Client: The target is a phage protein: MIQKFVDAWTKNRDLIQSWLEPICLYCDYSDIVKATVKAIALEATGDYGDPKPDFENIHEINDGDYQGTLVYVIPEVGYQPSEYWYVRVWYGSCCGCDTLQGEQMGSKEDCIKGVMTLSLHIVQQMRKMGGDEV

The starting minibinder is: QNYEERFERYLEKLIKAFIKFKKTGDKEEFYKEAEKVFEEAYESDDPEDMRQLMRFFKDMKKKQ

Structure prediction before any mutation:
């Protein structure tokens, strides 16, 4: 499953960049996760064994204030989703400790390179929630 | 890395409870399921596991 998502990311790298580049200097992690998941959704058929993640209904859960961990919970598309994925994203309080803020201190050209690296790391760290037990 | 896998299992259980809560709206069941995860995490050697799970749980309650 995750290799399929990484393959989808790789195939759609230019699309992801086209979506993120205009906002890279001020986007947040939720924007990056949404773009990443959208690219995955383009390659999913929605058939059994190939569920389509719903990039419009991602849940964000935060354990911190100034720094912490974000958890993004991504449902499968549909009326009552049966498949879910999640990913943890660490964030810091300032540009010296937060990867995204650090990338946003640079030029737009350098920022988009960093943001694309974050997008790849996010897809590589995505985990599938266990499906319904039969 | 073993502590990360242990914590990941706790976190997945809490996320599953949250997903069920979003589907059903049953707050009482959500709190019961979360309590079981906290009991497991409390018995771990690392008290930060339970603290971090409780912070996620607090935020999950806001996301009703």
């Amino acid at each position: 499953m995750i290799q399929k998502f990484v393959d989808a990311w790789t195939k759609n790298r230019d699309l992801i960049q086209s979506w993120l580049e205009p906002i890279c200097l001020y986007c947040d992690y939720s924007d990056i996760v949404k773009a990443t998941v959208k690219a995955i959704a383009l390659e999913a058929t929605g058939d059994y064994g190939d569920p389509k993640p719903d990039f419009e209904n991602i849940h964000e859960i935060n354990d911190g204030d100034y720094q912490g961990t974000l958890v993004y919970v991504i449902p499968e598309v549909g009326y009552q989703p049966s498949e879910y994925w999640y990913v943890r994203v660490w964030y810091g309080s300032c540009c010296g400790c937060d990867t995204l803020q650090g990338e946003q201190m640079g030029s737009k050209e350098d920022c988009i390179k960093g943001v694309m690296t974050l997008s790849l790391h996010i897809v590589q760290q995505m985990r599938k929630m266990g499906g319904d037990e039969v | 890395q073993n502590y990360e896998e242990r914590f990941e299992r706790y976190l997945e259980k809490l996320i599953k409870a949250f997903i069920k809560f979003k589907k059903t709206g049953d707050k009482e069941e959500f709190y019961k399921e979360a309590e079981k995860v906290f009991e497991e995490a409390y018995e771990s050697d690392d008290p930060e596991d339970m603290r971090q799970l409780m912070r996620f749980f607090k935020d999950m309650k806001k996301k009703q």

Consultant: All structures and binding outcomes here are computed, not measured.

Client: Binder E12 hydrogen-bonds to target Y86 and touches M129, while binder R55 bonds to the target's D63 backbone. Do E12L and R55H cost us binding?

Consultant: Yes, a large loss is predicted. H55 keeps the backbone bond, and L12 still touches both partners but cannot hydrogen-bond. Binder Q52 also loses its bond to target D63. Thinner polar contact may be responsible, through either substitution.

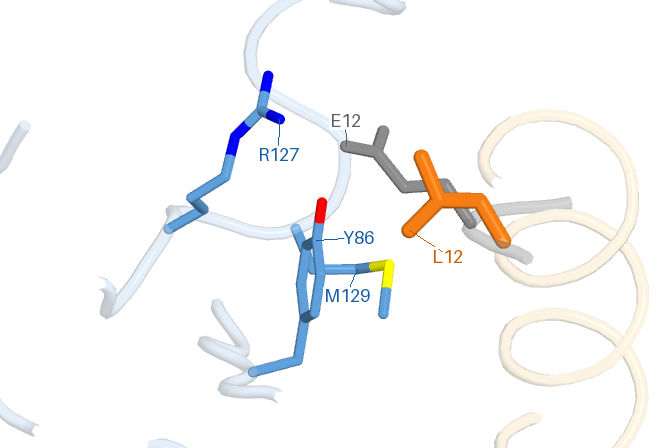
E12L beside target Y86, R127 and M129, with the old side chain gray, the new one orange and target residues blue. Here and below, any dashes link polar atoms that lie close in one sampled model; only those that persist from model to model count as bonds in the text.

Client: Binder K22 grazes target H59, and binder F56 rests against target I61, N62, D63, T69 and V71. Do K22R and F56H impair binding?

Consultant: Yes, severely, in the model. R22 grazes H59 as before, but H56 reaches only I61 and D63, and neighboring hydrogen bonds to D63 disappear. The smaller, more polar ring probably covers this patch poorly.

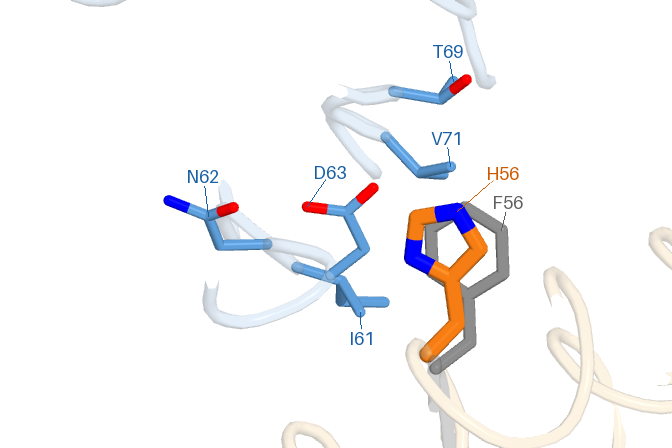
F56H with target I61, N62, D63, T69 and V71.

Client: Binder I19 lies against target V73 and Y84, K22 skims target H59, and Q52 bonds to target D63. Would an I19K, K22F, Q52F mutant be preferred over the running best?

Consultant: No, the starting design is predicted to bind far better. The mutant has no reliable docking position. A charge against a hydrophobic patch at position 19 is one plausible cause.

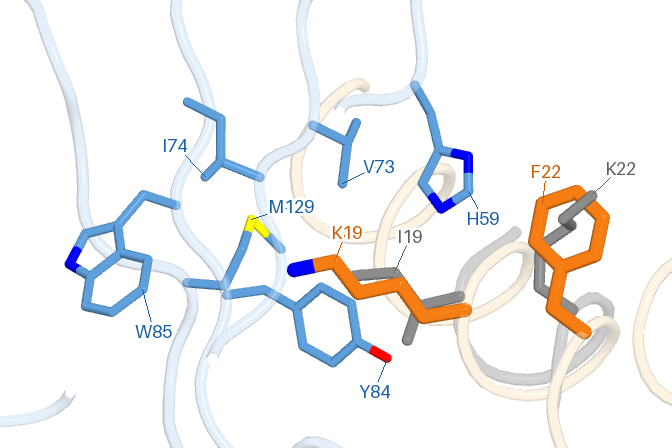
I19K and K22F laid onto the earlier pose, near target H59, V73 and Y84.

Client: Binder E8 bonds to target Y86 and forms salt bridges with R88 and R127. Binder I15 sits among target V71, V73, Y86 and M129. Is there a cost to E8Y with I15E?

Consultant: Yes, predicted binding falls sharply, and the placement becomes uncertain. Tyrosine cannot form salt bridges, and glutamate would bury a charge among nonpolar side chains. Either could be enough.

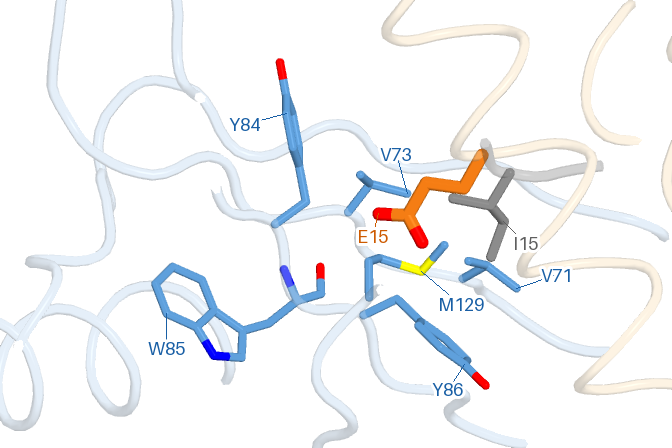
I15E laid onto the earlier pose, among target V71, V73, Y86 and M129.

Client: Binder F7 leans on target R88, I15 fills that nonpolar patch, and K16 touches target M129. Do F7D, I15F and K16N impair binding?

Consultant: Yes, the predicted damage is large, with no dependable complex to inspect. Phenylalanine may crowd position 15, and aspartate removes the ring beside R88.

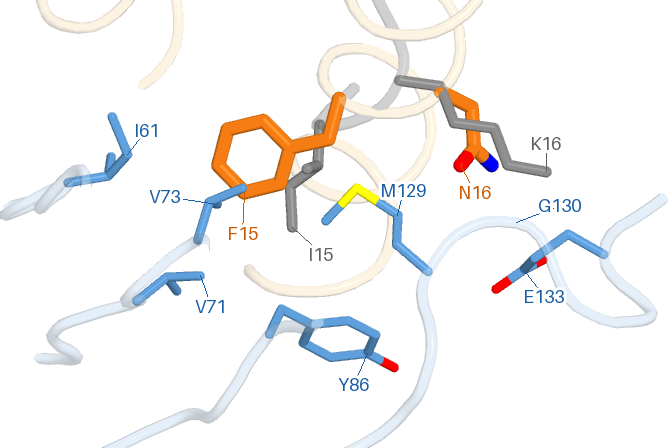
I15F and K16N near target V71, V73, Y86 and M129.

Client: Binder E12 meets target Y86 and M129, while Y31 and S44, on the binder's second helix, make no lasting target contact. Would E12R, Y31R and S44A together be preferred?

Consultant: Yes, this mutant is predicted to bind better and becomes the running best. R12 keeps both partners and trades the Y86 hydrogen bond for one to the target's K128 backbone, so the Y86 bond appears dispensable. Binder L11 also gains target V71. Arginine's reach may help, though R31 and A44, still off the interface, could contribute indirectly.

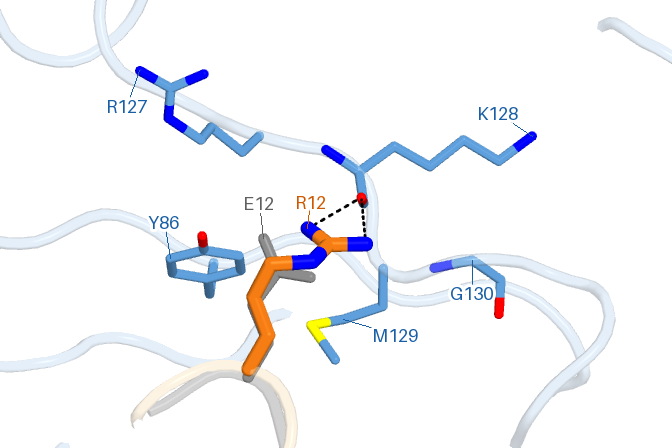
E12R with target Y86, K128 and M129.

Client: Binder F7 touches target R88, and K22 brushes target H59. Binder D59 contacts target I61 and bonds to the N62 backbone. Do F7H, K22P and D59K cost us anything?

Consultant: Yes, a great deal of predicted binding, and no trustworthy pose remains. Proline may disrupt the first helix, and lysine reverses the charge at position 59.

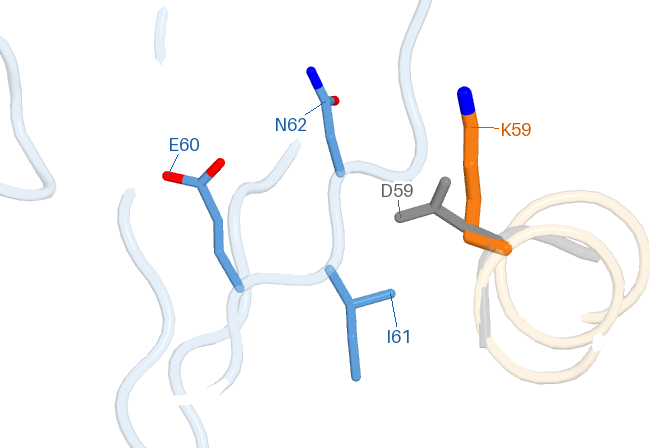
D59K beside target E60, I61 and N62.

Client: Binder F7 lies on target R88, and Q52 touches and hydrogen-bonds to target D63. Do F7Y and Q52M impair binding?

Consultant: Yes, heavily, by prediction. Y7 keeps R88 and adds a hydrogen bond to D63, while M52 touches D63 without bonding. Binder F56 loses target N62. The new bond may be a poor replacement, but these modest shifts hardly explain so large a drop.

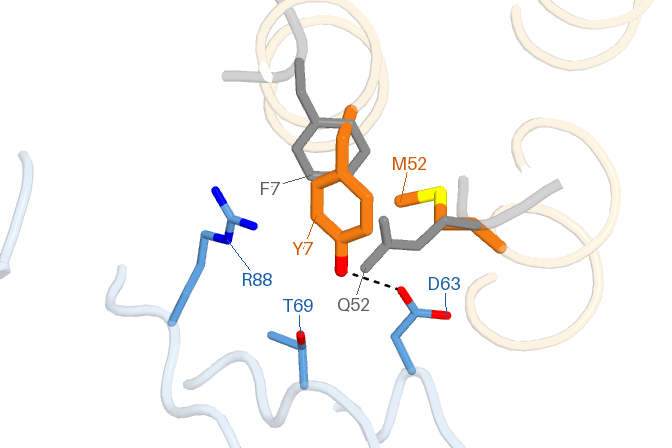
F7Y and Q52M with target D63, T69 and R88.

Client: Binder L11 contacts target V71 and R88, K16 reaches target M129 and E133, and D59 meets target I61 and N62. Would L11F, K16R and D59N beat the running best?

Consultant: No, the running best is predicted to bind far better, and the mutant cannot be placed with confidence. A ring may be too bulky at position 11, or position 59 may need its negative charge.

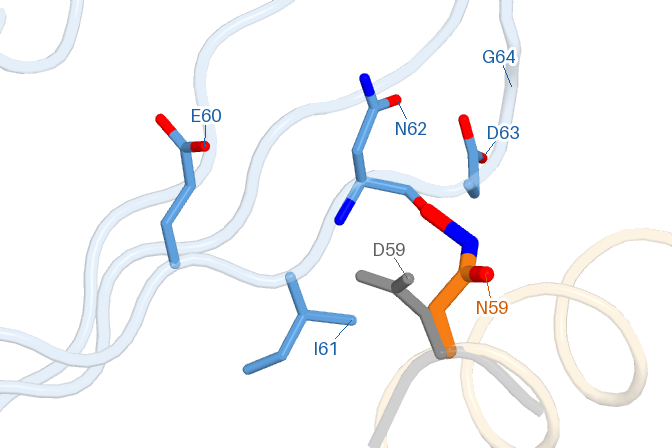
D59N beside target I61, N62 and D63.

Client: In the running best, binder I15 touches target V73, Y86 and M129, K22 grazes target H59, and M60 rests on target I61. Do I15V, K22H and M60L cost binding?

Consultant: Yes, the computed loss is large. H22 gains contact with H59 and a hydrogen bond to target Y84, but V15 loses V73 and L60 lets go of I61. The binder shifts, and its E8 loses the salt bridge to target R88. Shorter hydrophobic side chains probably seat it less well.

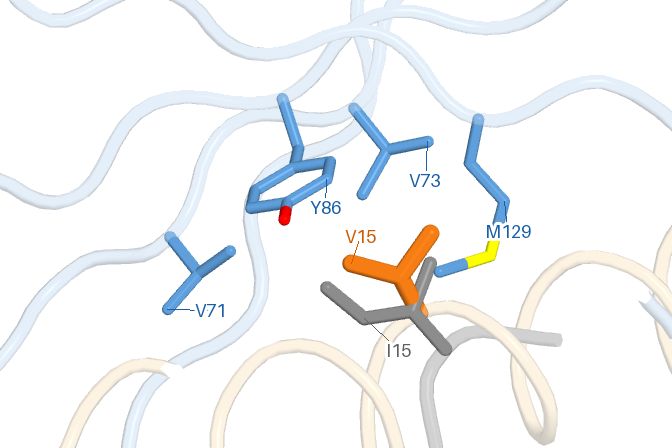
I15V among target V71, V73, Y86 and M129.

Client: Take the same binder I15 and M60, over target V73 and I61 respectively. Does I15S with M60L impair binding?

Consultant: Yes, drastically in the prediction, which finds no settled arrangement. Small, polar serine would leave the hydrophobic patch uncovered, though M60L may share the blame.

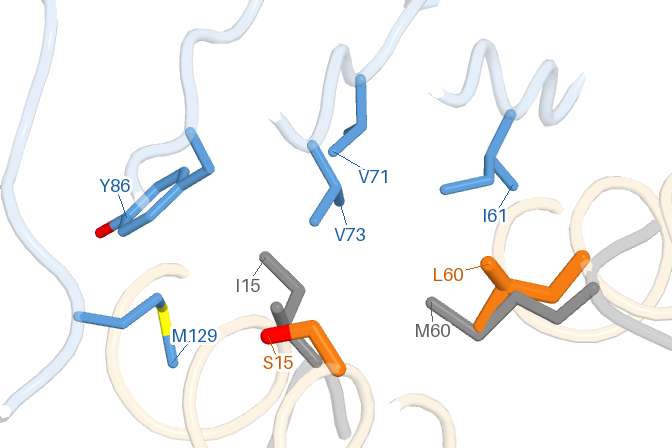
I15S and M60L laid onto the earlier pose, near target I61, V73, Y86 and M129.

Client: Binder I15 contacts target V73, Y86 and M129, and D59 bonds to the target's N62 backbone. Would an I15M, D59G mutant be preferred?

Consultant: No, it is expected to bind far worse, and its docking is unresolved. Methionine is hydrophobic but lacks isoleucine's branched shape, while glycine removes a side chain and may loosen the third helix.

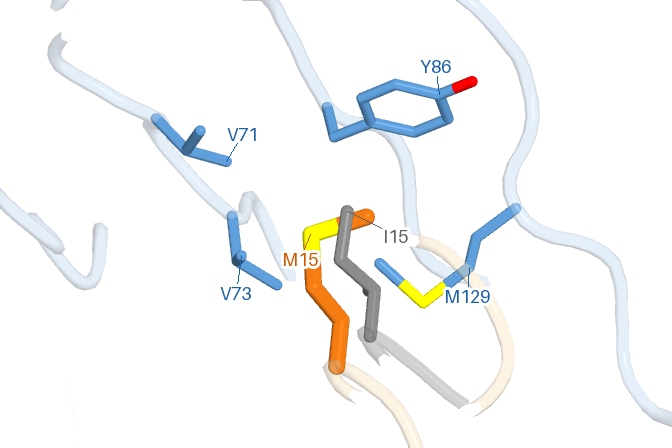
I15M among target V71, V73, Y86 and M129.

Client: Binder E8 bonds to target Y86 and pairs with R88, while L11 touches target V71 and R88. Do E8A and L11F cost us anything?

Consultant: Yes, predicted binding drops steeply, leaving no credible pose. Alanine gives up the hydrogen bond and salt bridge, and phenylalanine may again crowd the site.

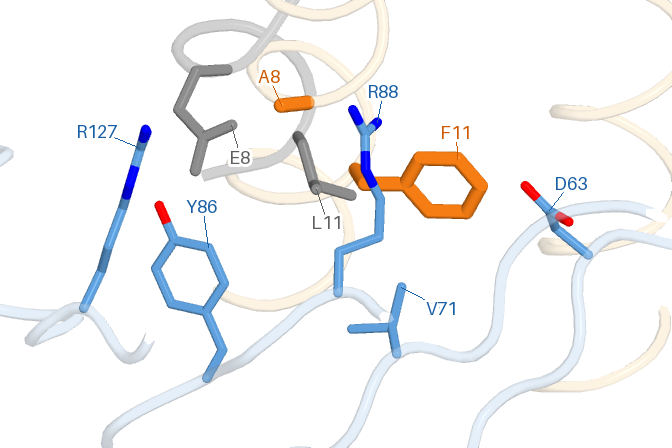
L11F and E8A near target V71, Y86 and R88.

Client: Binder Y3 has no consistent target contact, and K22 only brushes target H59. Do Y3R and K22L impair binding?

Consultant: No, they improve predicted binding, and this mutant becomes the running best. L22 settles against H59, and binder F18 gains target V73, although K16 loosens from target M129. Leucine plausibly extends the first helix's hydrophobic face. R3 stays off the interface, but an indirect effect remains possible.

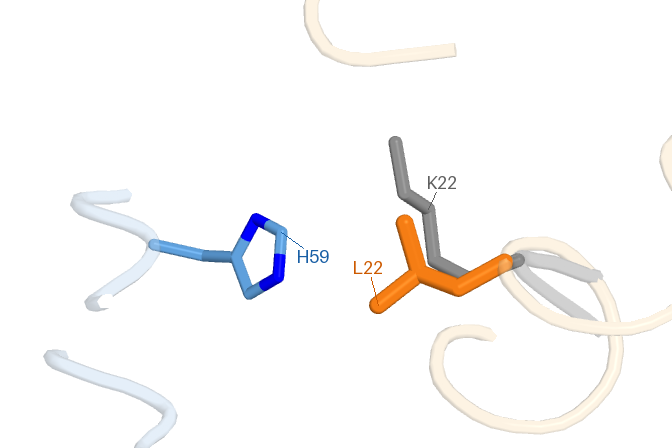
K22L beside target H59.

Client: Binder N2 sits in a loop without regular target contact, and K16 now just skims target M129 and E133. Would N2T with K16R be preferred?

Consultant: No, predicted binding is about equal, so the running best stays. T2 remains off the interface, and R16 forms a salt bridge with E133. At the rim, competition from water may leave that pair worth little.

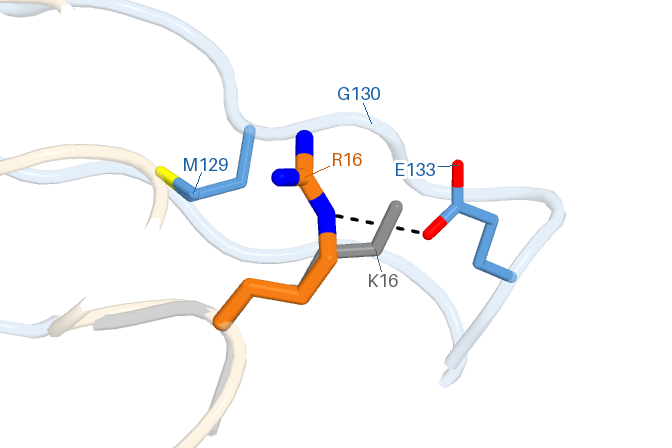
K16R near target M129, G130 and E133.

Client: Binder I15 touches target V73, Y86 and M129, while Q52 and R55 both hydrogen-bond to target D63. Do I15V, Q52A and R55H cost binding?

Consultant: Yes, the predicted cost is large. V15 again loses V73, A52 falls out of contact, and H55 bonds to target D65 instead. Binder R12 gains a salt bridge to target E133, but binder E8 loses its own to target R88. The new peripheral bonds seem unable to offset a looser center.

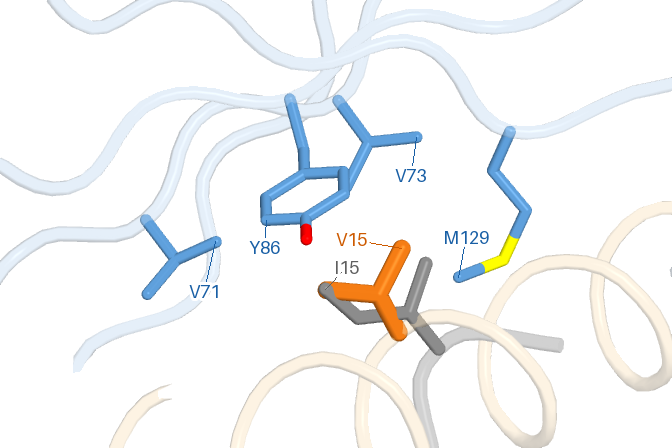
I15V with target V71, V73, Y86 and M129.

Client: Binder I15 covers target V73, Y86 and M129, F18 spans target H59, I61 and V73, and R55 holds the target's D63 backbone. Do I15P, F18S and R55M impair binding?

Consultant: Yes, the modelled loss is severe, with no convincing bound position. Proline likely distorts the helix, serine removes a broad hydrophobic surface, and methionine lacks arginine's hydrogen-bond donors.

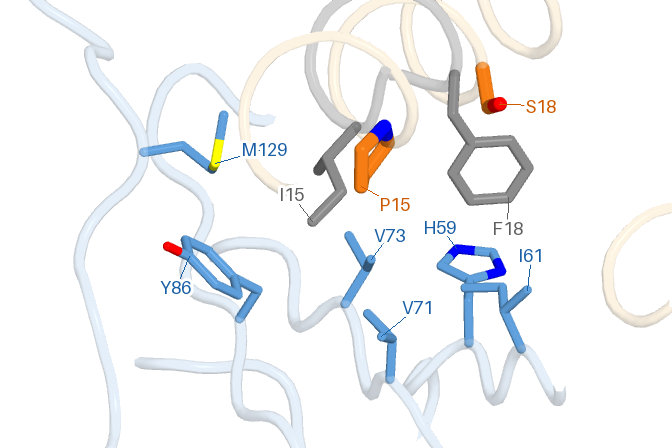
I15P and F18S laid onto the earlier pose, near target H59, I61, V73 and Y86.

Client: Which design comes out best overall?

Consultant: The one carrying Y3R, E12R, K22L, Y31R and S44A. It is predicted to bind far better than the start, with a confidently modelled interface, although the bond from binder R12 to target K128 does not persist there.

Its sequence is: QNREERFERYLRKLIKAFIKFLKTGDKEEFRKEAEKVFEEAYEADDPEDMRQLMRFFKDMKKKQ

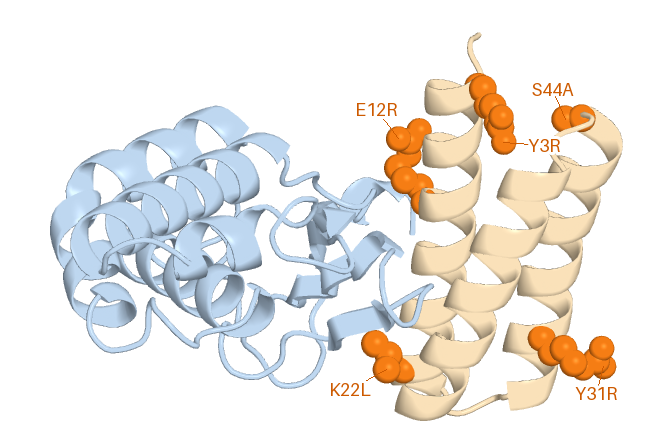
The final complex, with the target pale blue, the binder pale orange and side chains that differ from the start as orange spheres.

Client: What does this target want from a binder?

Consultant: The predictions favor a hydrophobic face, built from the binder's first and third helices, over the target's strands. Binder L11, I15, F18 and I19 cover target I61, V71, V73, Y84, Y86 and M129. F56 and M60 close around target I61, and L22 extends the face to target H59. Isoleucine looks best suited to position 15, since every mutant replacing it fares far worse.

Around that face, they favor acidic E8 for target Y86 and R88, with F7 also against R88, and long R12 along target Y86 and M129. Binder Q52, R55, D59 and K63 supply hydrogen bonds to the target's stretch from E60 to D63, largely to its backbone, and binder K23 bonds to the backbone of target P81.

Substitutions always come in groups here, so each position's role is an inference. Still, the predictions argue against charges or small polar residues in the hydrophobic face, bulky rings at positions 11 and 15, proline or glycine within the binding helices, and giving up central packing for extra bonds at the rim.